Side-chain replacements in a minibinder against the flagellar secretion chaperone FliS

The site on FliS, a flagellar secretion chaperone from the PVC group of bacteria, posed a problem of mixed chemistry. Its helices presented leucine, methionine and aromatic side chains beside charged ones, so a binder had to cover nonpolar surface while accommodating polar groups that would otherwise face water.

Target sequence: MIAQQYETQKVLSASPMELILMLYDGALRSLSQALAAFDLADDIERMNGIHEQLLRAQDFITELACSLDIERGGELAEQLNRLYEFMLHHLAVANSEKQRKPVEDVKSMLTELRNSWSQAMERVPREEQPEPVPVDRTGSFRISG

Starting design, a 63-residue minibinder with three helices: MLQEALEKLKSGEGGAVEAAIESMKAVQRRFKKAAAEYDLDEDEQYDALVELNREERERRARQ

The two are predicted to dock like this:
Amino acid sequence: MIAQQYETQKVLSASPMELILMLYDGALRSLSQALAAFDLADDIERMNGIHEQLLRAQDFITELACSLDIERGGELAEQLNRLYEFMLHHLAVANSEKQRKPVEDVKSMLTELRNSWSQAMERVPREEQPEPVPVDRTGSFRISG
Amino acid sequence: MLQEALEKLKSGEGGAVEAAIESMKAVQRRFKKAAAEYDLDEDEQYDALVELNREERERRARQ
Repeated sequence: MIAQQYETQKVLSASPMELILMLYDGALRSLSQALAAFDLADDIERMNGIHEQLLRAQDFITELACSLDIERGGELAEQLNRLYEFMLHHLAVANSEKQRKPVEDVKSMLTELRNSWSQAMERVPREEQPEPVPVDRTGSFRISG
Repeated sequence: MLQEALEKLKSGEGGAVEAAIESMKAVQRRFKKAAAEYDLDEDEQYDALVELNREERERRARQ
């Protein structure tokens, strides 16, 4: 298997569900990088790093909010939209005031939401996938191989 | 509010998961094309996803 194709195969197999999780993961990565930037010693690098990474996180959250179909998603979609708007406001304040705590709070909220999406997606039928071959501890096949 | 939304997501209530999946299908096709054509690394994939999703949103707003 060629290493150059590793990302192509992953992307080509990405389902719509996995793209939603990628939006969450992008936001979470950006929030983690913003938190790391708070610890940079150089003032210019610190301020630029916080600014850039929080804006990137807000971009991911904005796309999550805008991907909601309010007409089809009902009350849950409206609740998610309000949560995303709260997060966007929280991060804007954190960026303006250079506060770490709101970033940590949004990261925690997004982590919980991501996990809940992942669990919910396990209930949706996947495209045809080969089932894994079960490993049977009592296989008569024995045998030393 | 957070807790209630988490429970609704896990239960599958209201079809929100299905609706989100549907909204992402147009983005999925374009994302797969871009990632395959340009051999994007991980960071580039995240950036492309945001841009393609933004373009789809703007397209829908004009309808």

Structures and outcomes alike were computed, not measured, so every statement about binding is a prediction. Each variant was made from the running best and compared with it.

The first variant combined S23D in the binder's second helix with E42R in its third. Ser23 had grazed the target's Ser67, and Glu42 had formed a salt bridge with the target's Arg29. Computed binding went down, and no reliable pose emerged. Placing arginine opposite arginine probably turned attraction into repulsion, although the new aspartate may have contributed.

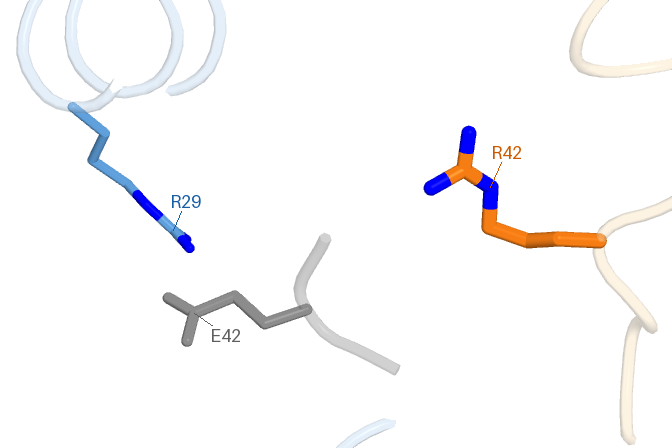
E42R near the target's Arg29, with the variant laid onto the earlier pose, the old side chain gray, the new one orange and target residues blue. These views use one predicted model apiece and draw its polar contacts as dashes; the text follows the consensus of the predictions, so the two can differ.

Y46N replaced a third-helix tyrosine that lay against the target's Met22, Asp25, Gly26, Arg29 and Phe60. Computed binding fell, and the binder could not be placed with confidence. Asparagine was probably too short and polar to cover the surface beneath the ring.

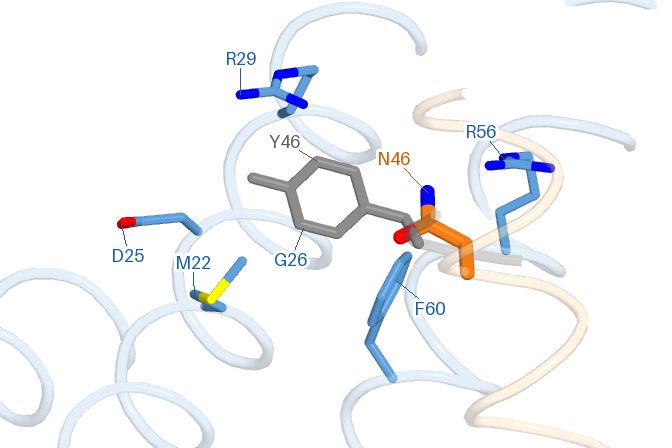
Y46N with the target's Met22, Asp25, Gly26, Arg29, Arg56 and Phe60.

Y46L was tried at the same position together with A36D, at a second-helix alanine that just reached the target's Leu12. Computed binding stayed about level, and the starting design remained the running best. In a shifted pose, Leu46 met the target's Val11, Met22 and Phe60, while Asp36 found no lasting partner. This suggested that nonpolar bulk at position 46 could stand in for the aromatic ring.

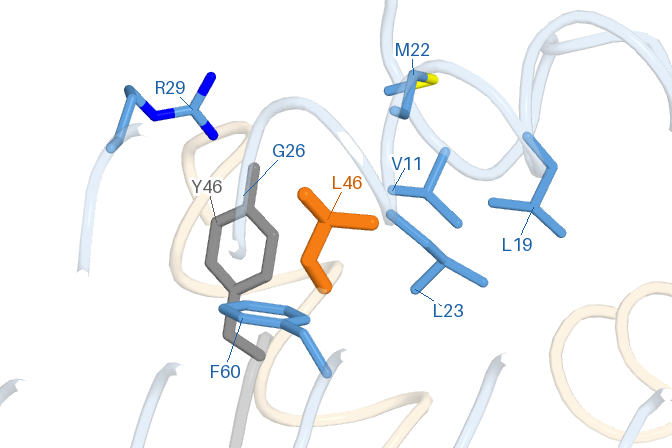
Y46L with the target's Val11, Leu19, Met22, Leu23, Gly26, Arg29 and Phe60.

K8R changed a first-helix lysine that formed a salt bridge with the target's Glu75, rested against Leu76 and hydrogen-bonded to Gln79. Computed binding went up, and the replacement was carried forward. Arg8 kept those partners, while the binder's Gln3 gained a hydrogen bond to the target's Glu112 and its Glu4 lost contact with Gln79. Arginine's broad charged group may have engaged Glu75 and Gln79 together more easily.

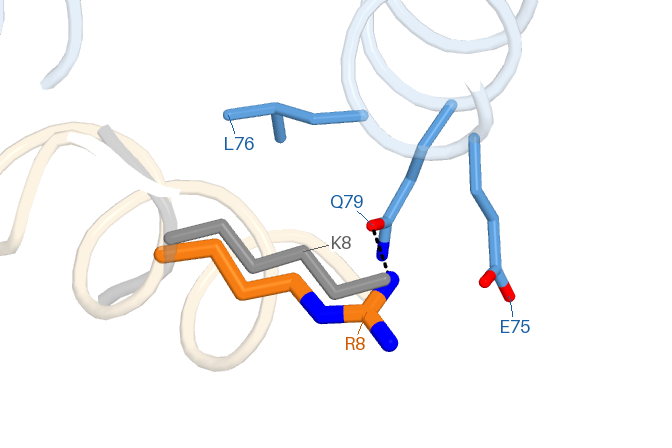
K8R with the target's Glu75, Leu76 and Gln79.

Y46D put an acid in place of the tyrosine covering the target's Met22, Asp25, Gly26 and Phe60. Computed binding dropped sharply, leaving no dependable pose. Beyond losing nonpolar cover, aspartate would have brought a charge onto a greasy patch and near the target's like-charged Asp25.

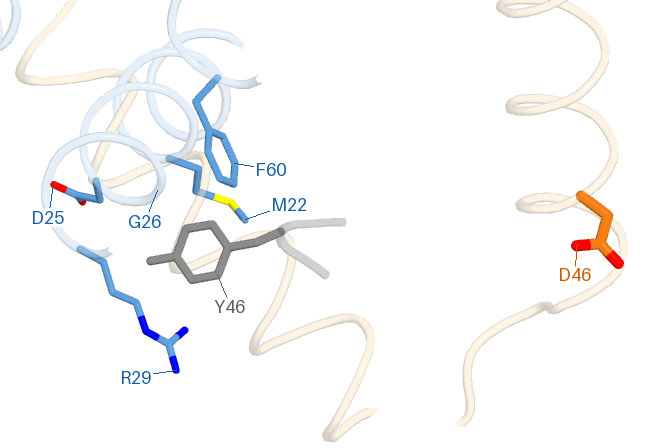
Y46D, laid onto the earlier pose, with the target's Met22, Asp25, Gly26, Arg29 and Phe60.

K32N shortened a second-helix side chain that, in the running best, leaned on Ala14 in a target loop. Computed binding rose substantially, and this variant became the running best. Asn32 touched the target's Ser13 and hydrogen-bonded to the backbone of Ala14, while the binder's Val17 gained contact with the target's Ala120. A short amide probably matched the exposed loop backbone better than a long, flexible lysine.

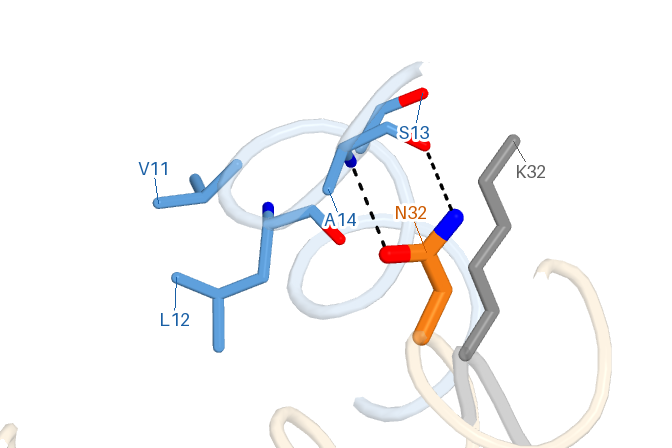
K32N with the target's Val11, Leu12, Ser13 and Ala14.

Another variant paired N32K with Y46E, replacing both the asparagine bonded to the target's Ala14 and the tyrosine over its Met22 and Phe60. Computed binding went down steeply, and the pose became uncertain. Both replacements were plausible causes, since one undid the preceding gain and the other again put an acid on the nonpolar patch.

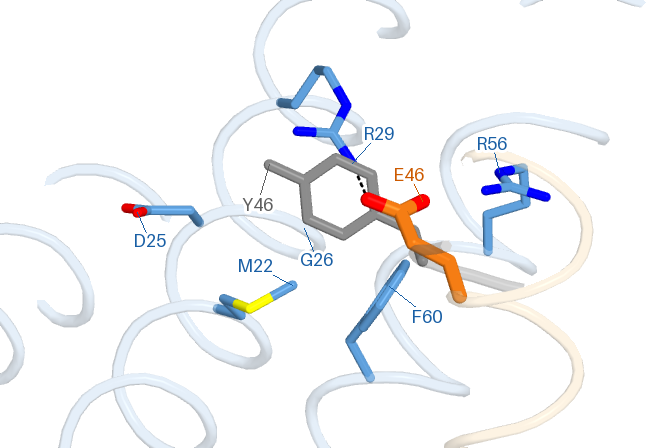
Y46E with the target's Met22, Asp25, Gly26, Arg29, Arg56 and Phe60.

L2P and N53S came together. Leu2, in the binder's opening loop, had touched the target's Leu83, Met109 and Leu113, and Asn53, in the third helix, had hydrogen-bonded to the target's Glu63 and Ser67. Computed binding went up, and both were retained. Pro2 kept only Leu83 and Ser53 only Glu63, but the binder's Met1 moved onto the target's Met109 and Glu112. Proline may have settled the chain's start, though neither replacement could be credited alone.

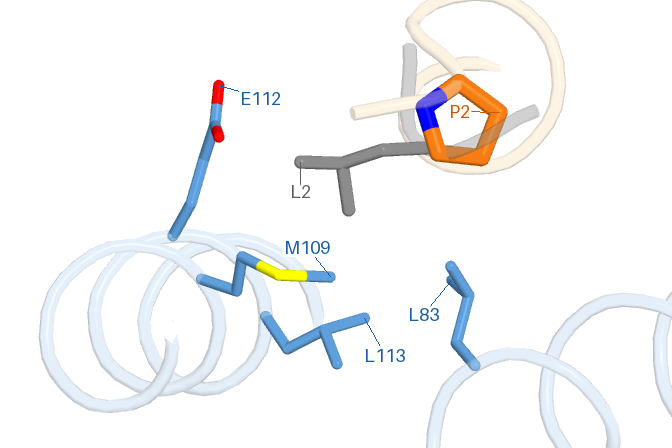
L2P with the target's Leu83, Met109, Glu112 and Leu113.

A16V enlarged a second-helix alanine in light contact with the target's Leu76 and Trp117, and L49N accompanied it at a third-helix leucine seated on the target's Leu19, Met22 and Leu23. There was a large fall in computed binding, with no trustworthy pose. An amide would have suited that hydrophobic cluster poorly, and valine may also have crowded its site.

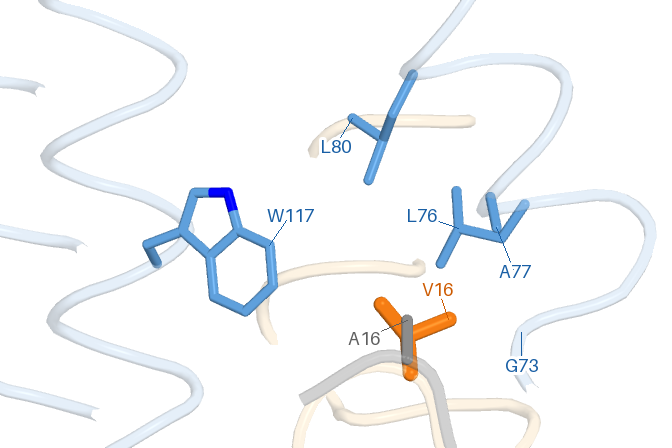
A16V with the target's Gly73, Leu76, Ala77, Leu80 and Trp117.

S11A was combined with A26P. Ser11, in the first helix, had shared a hydrogen bond involving backbone with the target's Arg123, whereas Ala26, in the second, had no regular target contact. Computed binding rose, and both replacements joined the running best. Ala11 only brushed Arg123, and Pro26 stayed clear of the target. The binder's Val17 regained the target's Ala120, lost with L2P and N53S, while its Gln3 gave up the bond to Glu112. These contacts did not explain the gain, particularly as proline usually strains a helix.

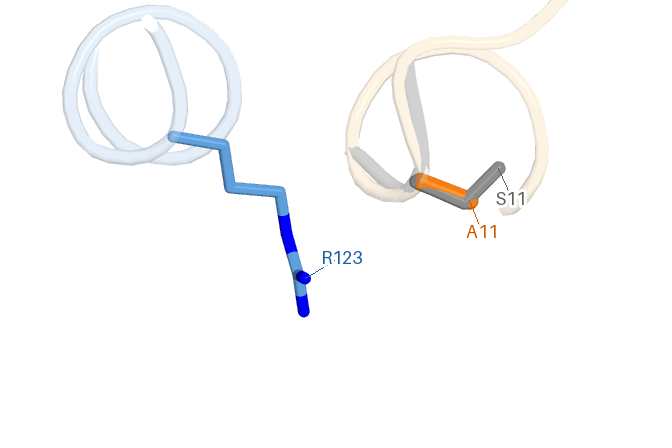
S11A with the target's Arg123.

L9I was paired with N32K. Leu9, in the first helix, had rested on the target's Ser116, Trp117 and Ala120, and Asn32 had held the target loop at Ser13 and Ala14. Computed binding went down. Ile9 kept Ser116 and Trp117 but exchanged Ala120 for Leu76 and Leu80, while Lys32 merely skimmed the target's Leu12. Loss of the loop hydrogen bond was a likely cause, although the isoleucine's effect was not separated from it.

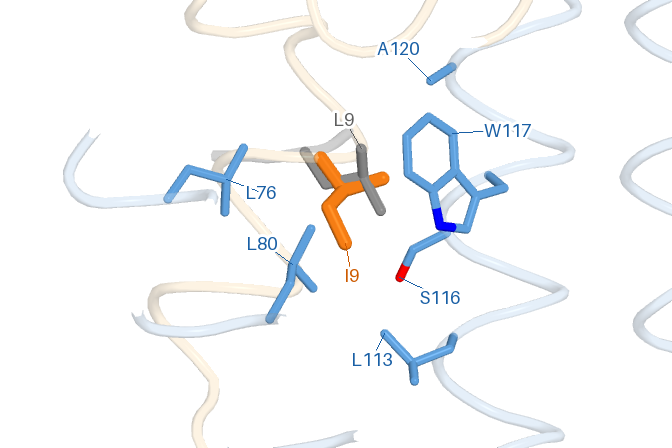
L9I with the target's Leu76, Leu80, Leu113, Ser116, Trp117 and Ala120.

R8L and L49I replaced the arginine that engaged the target's Glu75, Leu76 and Gln79 and the leucine on its Leu19, Met22 and Leu23. Computed binding declined. Leu8 retained only Leu76, whereas Ile49 kept the leucine's partners. The missing salt bridge and hydrogen bond offered the simpler explanation, but isoleucine may have disturbed nearby packing, since the binder's Phe31 lost the target's Met22.

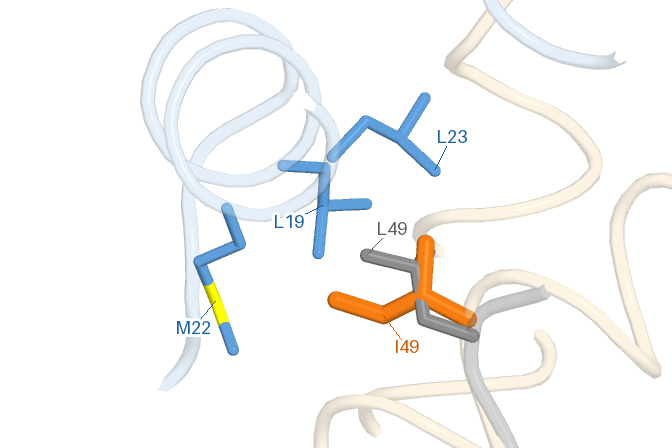
L49I with the target's Leu19, Met22 and Leu23.

V27Q changed a second-helix valine at the fringe of the target's Leu19. Computed binding went down. Gln27 touched Leu19 just as lightly, while the binder's Glu42 lost its packing against the target's Arg29. The contacts gave no clear reason, and the valine may have mattered to the binder's own fold.

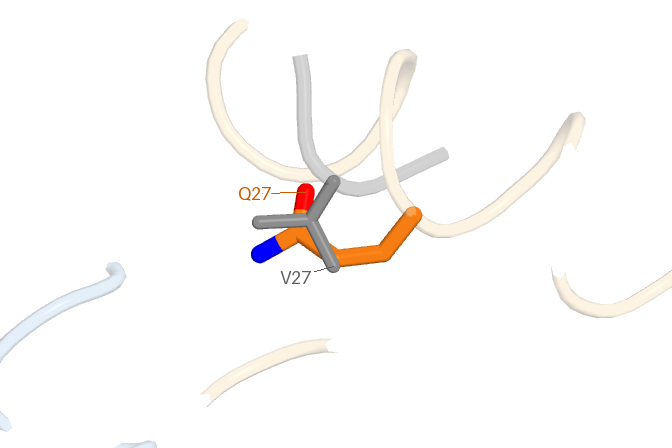
V27Q, with no target residue close enough to be drawn.

A36R and L49E introduced charges at an alanine with no consistent target partner and at the leucine on the target's Leu19, Met22 and Leu23. Computed binding fell far below that of the running best, and no pose was convincing. The cost of burying a carboxylate among hydrophobic side chains was the likelier cause, though the arginine was not tested alone.

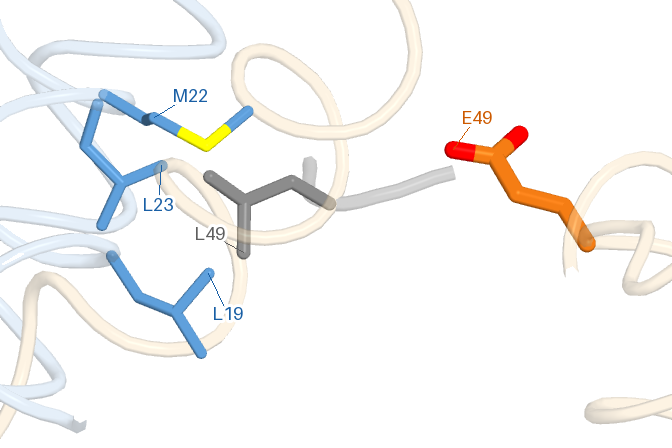
L49E, laid onto the earlier pose, with the target's Leu19, Met22 and Leu23.

A36V and L49F placed larger nonpolar side chains at the same alanine and leucine. Computed binding dropped by a wide margin. Val36 reached the target's Leu12, but Phe49 kept only Leu19 and Leu23, losing Met22, and the binder's Met24 lost Leu23. The rigid ring may have fitted poorly and displaced its neighbours, although a role for valine could not be excluded.

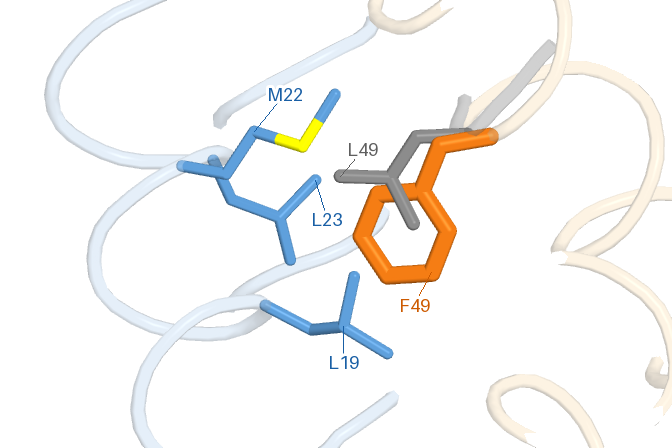
L49F with the target's Leu19, Met22 and Leu23.

N32W replaced the asparagine that touched the target's Ser13 and bonded to the backbone of Ala14. Computed binding went down markedly. Trp32 lost both contacts and lay against the target's Pro132 instead. As with lysine, a larger side chain apparently could not reproduce the amide's fit to the loop.

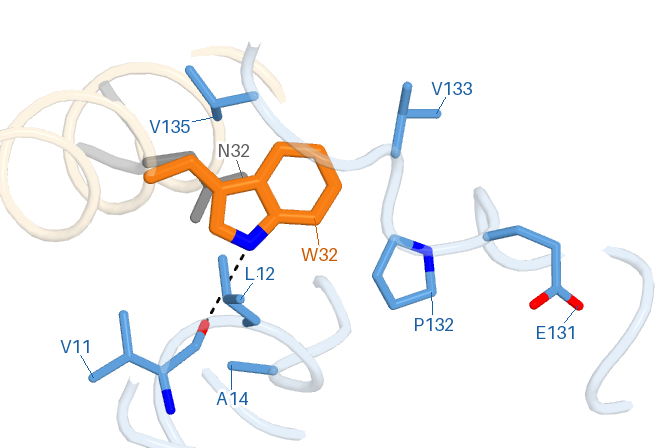
N32W with the target's Val11, Leu12, Ala14, Glu131, Pro132, Val133 and Val135.

The best design overall carried L2P, K8R, S11A, A26P, K32N and N53S. Its computed binding was far above that of the starting design, and its interface was predicted with confidence.

Final sequence: MPQEALERLKAGEGGAVEAAIESMKPVQRRFNKAAAEYDLDEDEQYDALVELSREERERRARQ

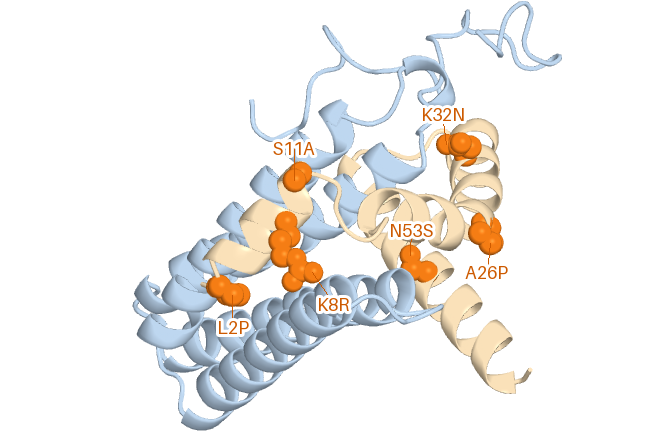
The whole final complex, with the target pale blue, the binder pale orange and side chains that differ from the start shown as orange spheres.

The predictions favored a hydrophobic center edged by well-matched polar groups. Binder position 46 called for a large nonpolar side chain over the target's Met22 and Phe60, either tyrosine or, in a shifted pose, leucine. Position 49 did best with leucine against the target's Leu19, Met22 and Leu23, although every alternative came with a second replacement. The binder's Met24 and Phe31 extended this center, and its Leu9, Val17 and Ala20 covered the target's Trp117.

At the edges, the predictions favored asparagine at binder position 32 for the target's Ala14 backbone and arginine at position 8 for its Glu75 and Gln79. They also supported keeping Val27 and the salt bridges from the binder's Glu42, Asp43, Asp47 and Arg57 to the target's Arg29, Arg56 and Glu63, though only Glu42 among these charges was varied. They weighed against amides or acids at positions 46 and 49, an aromatic ring at 49, lysine or tryptophan at 32, and a positive charge facing the target's Arg29.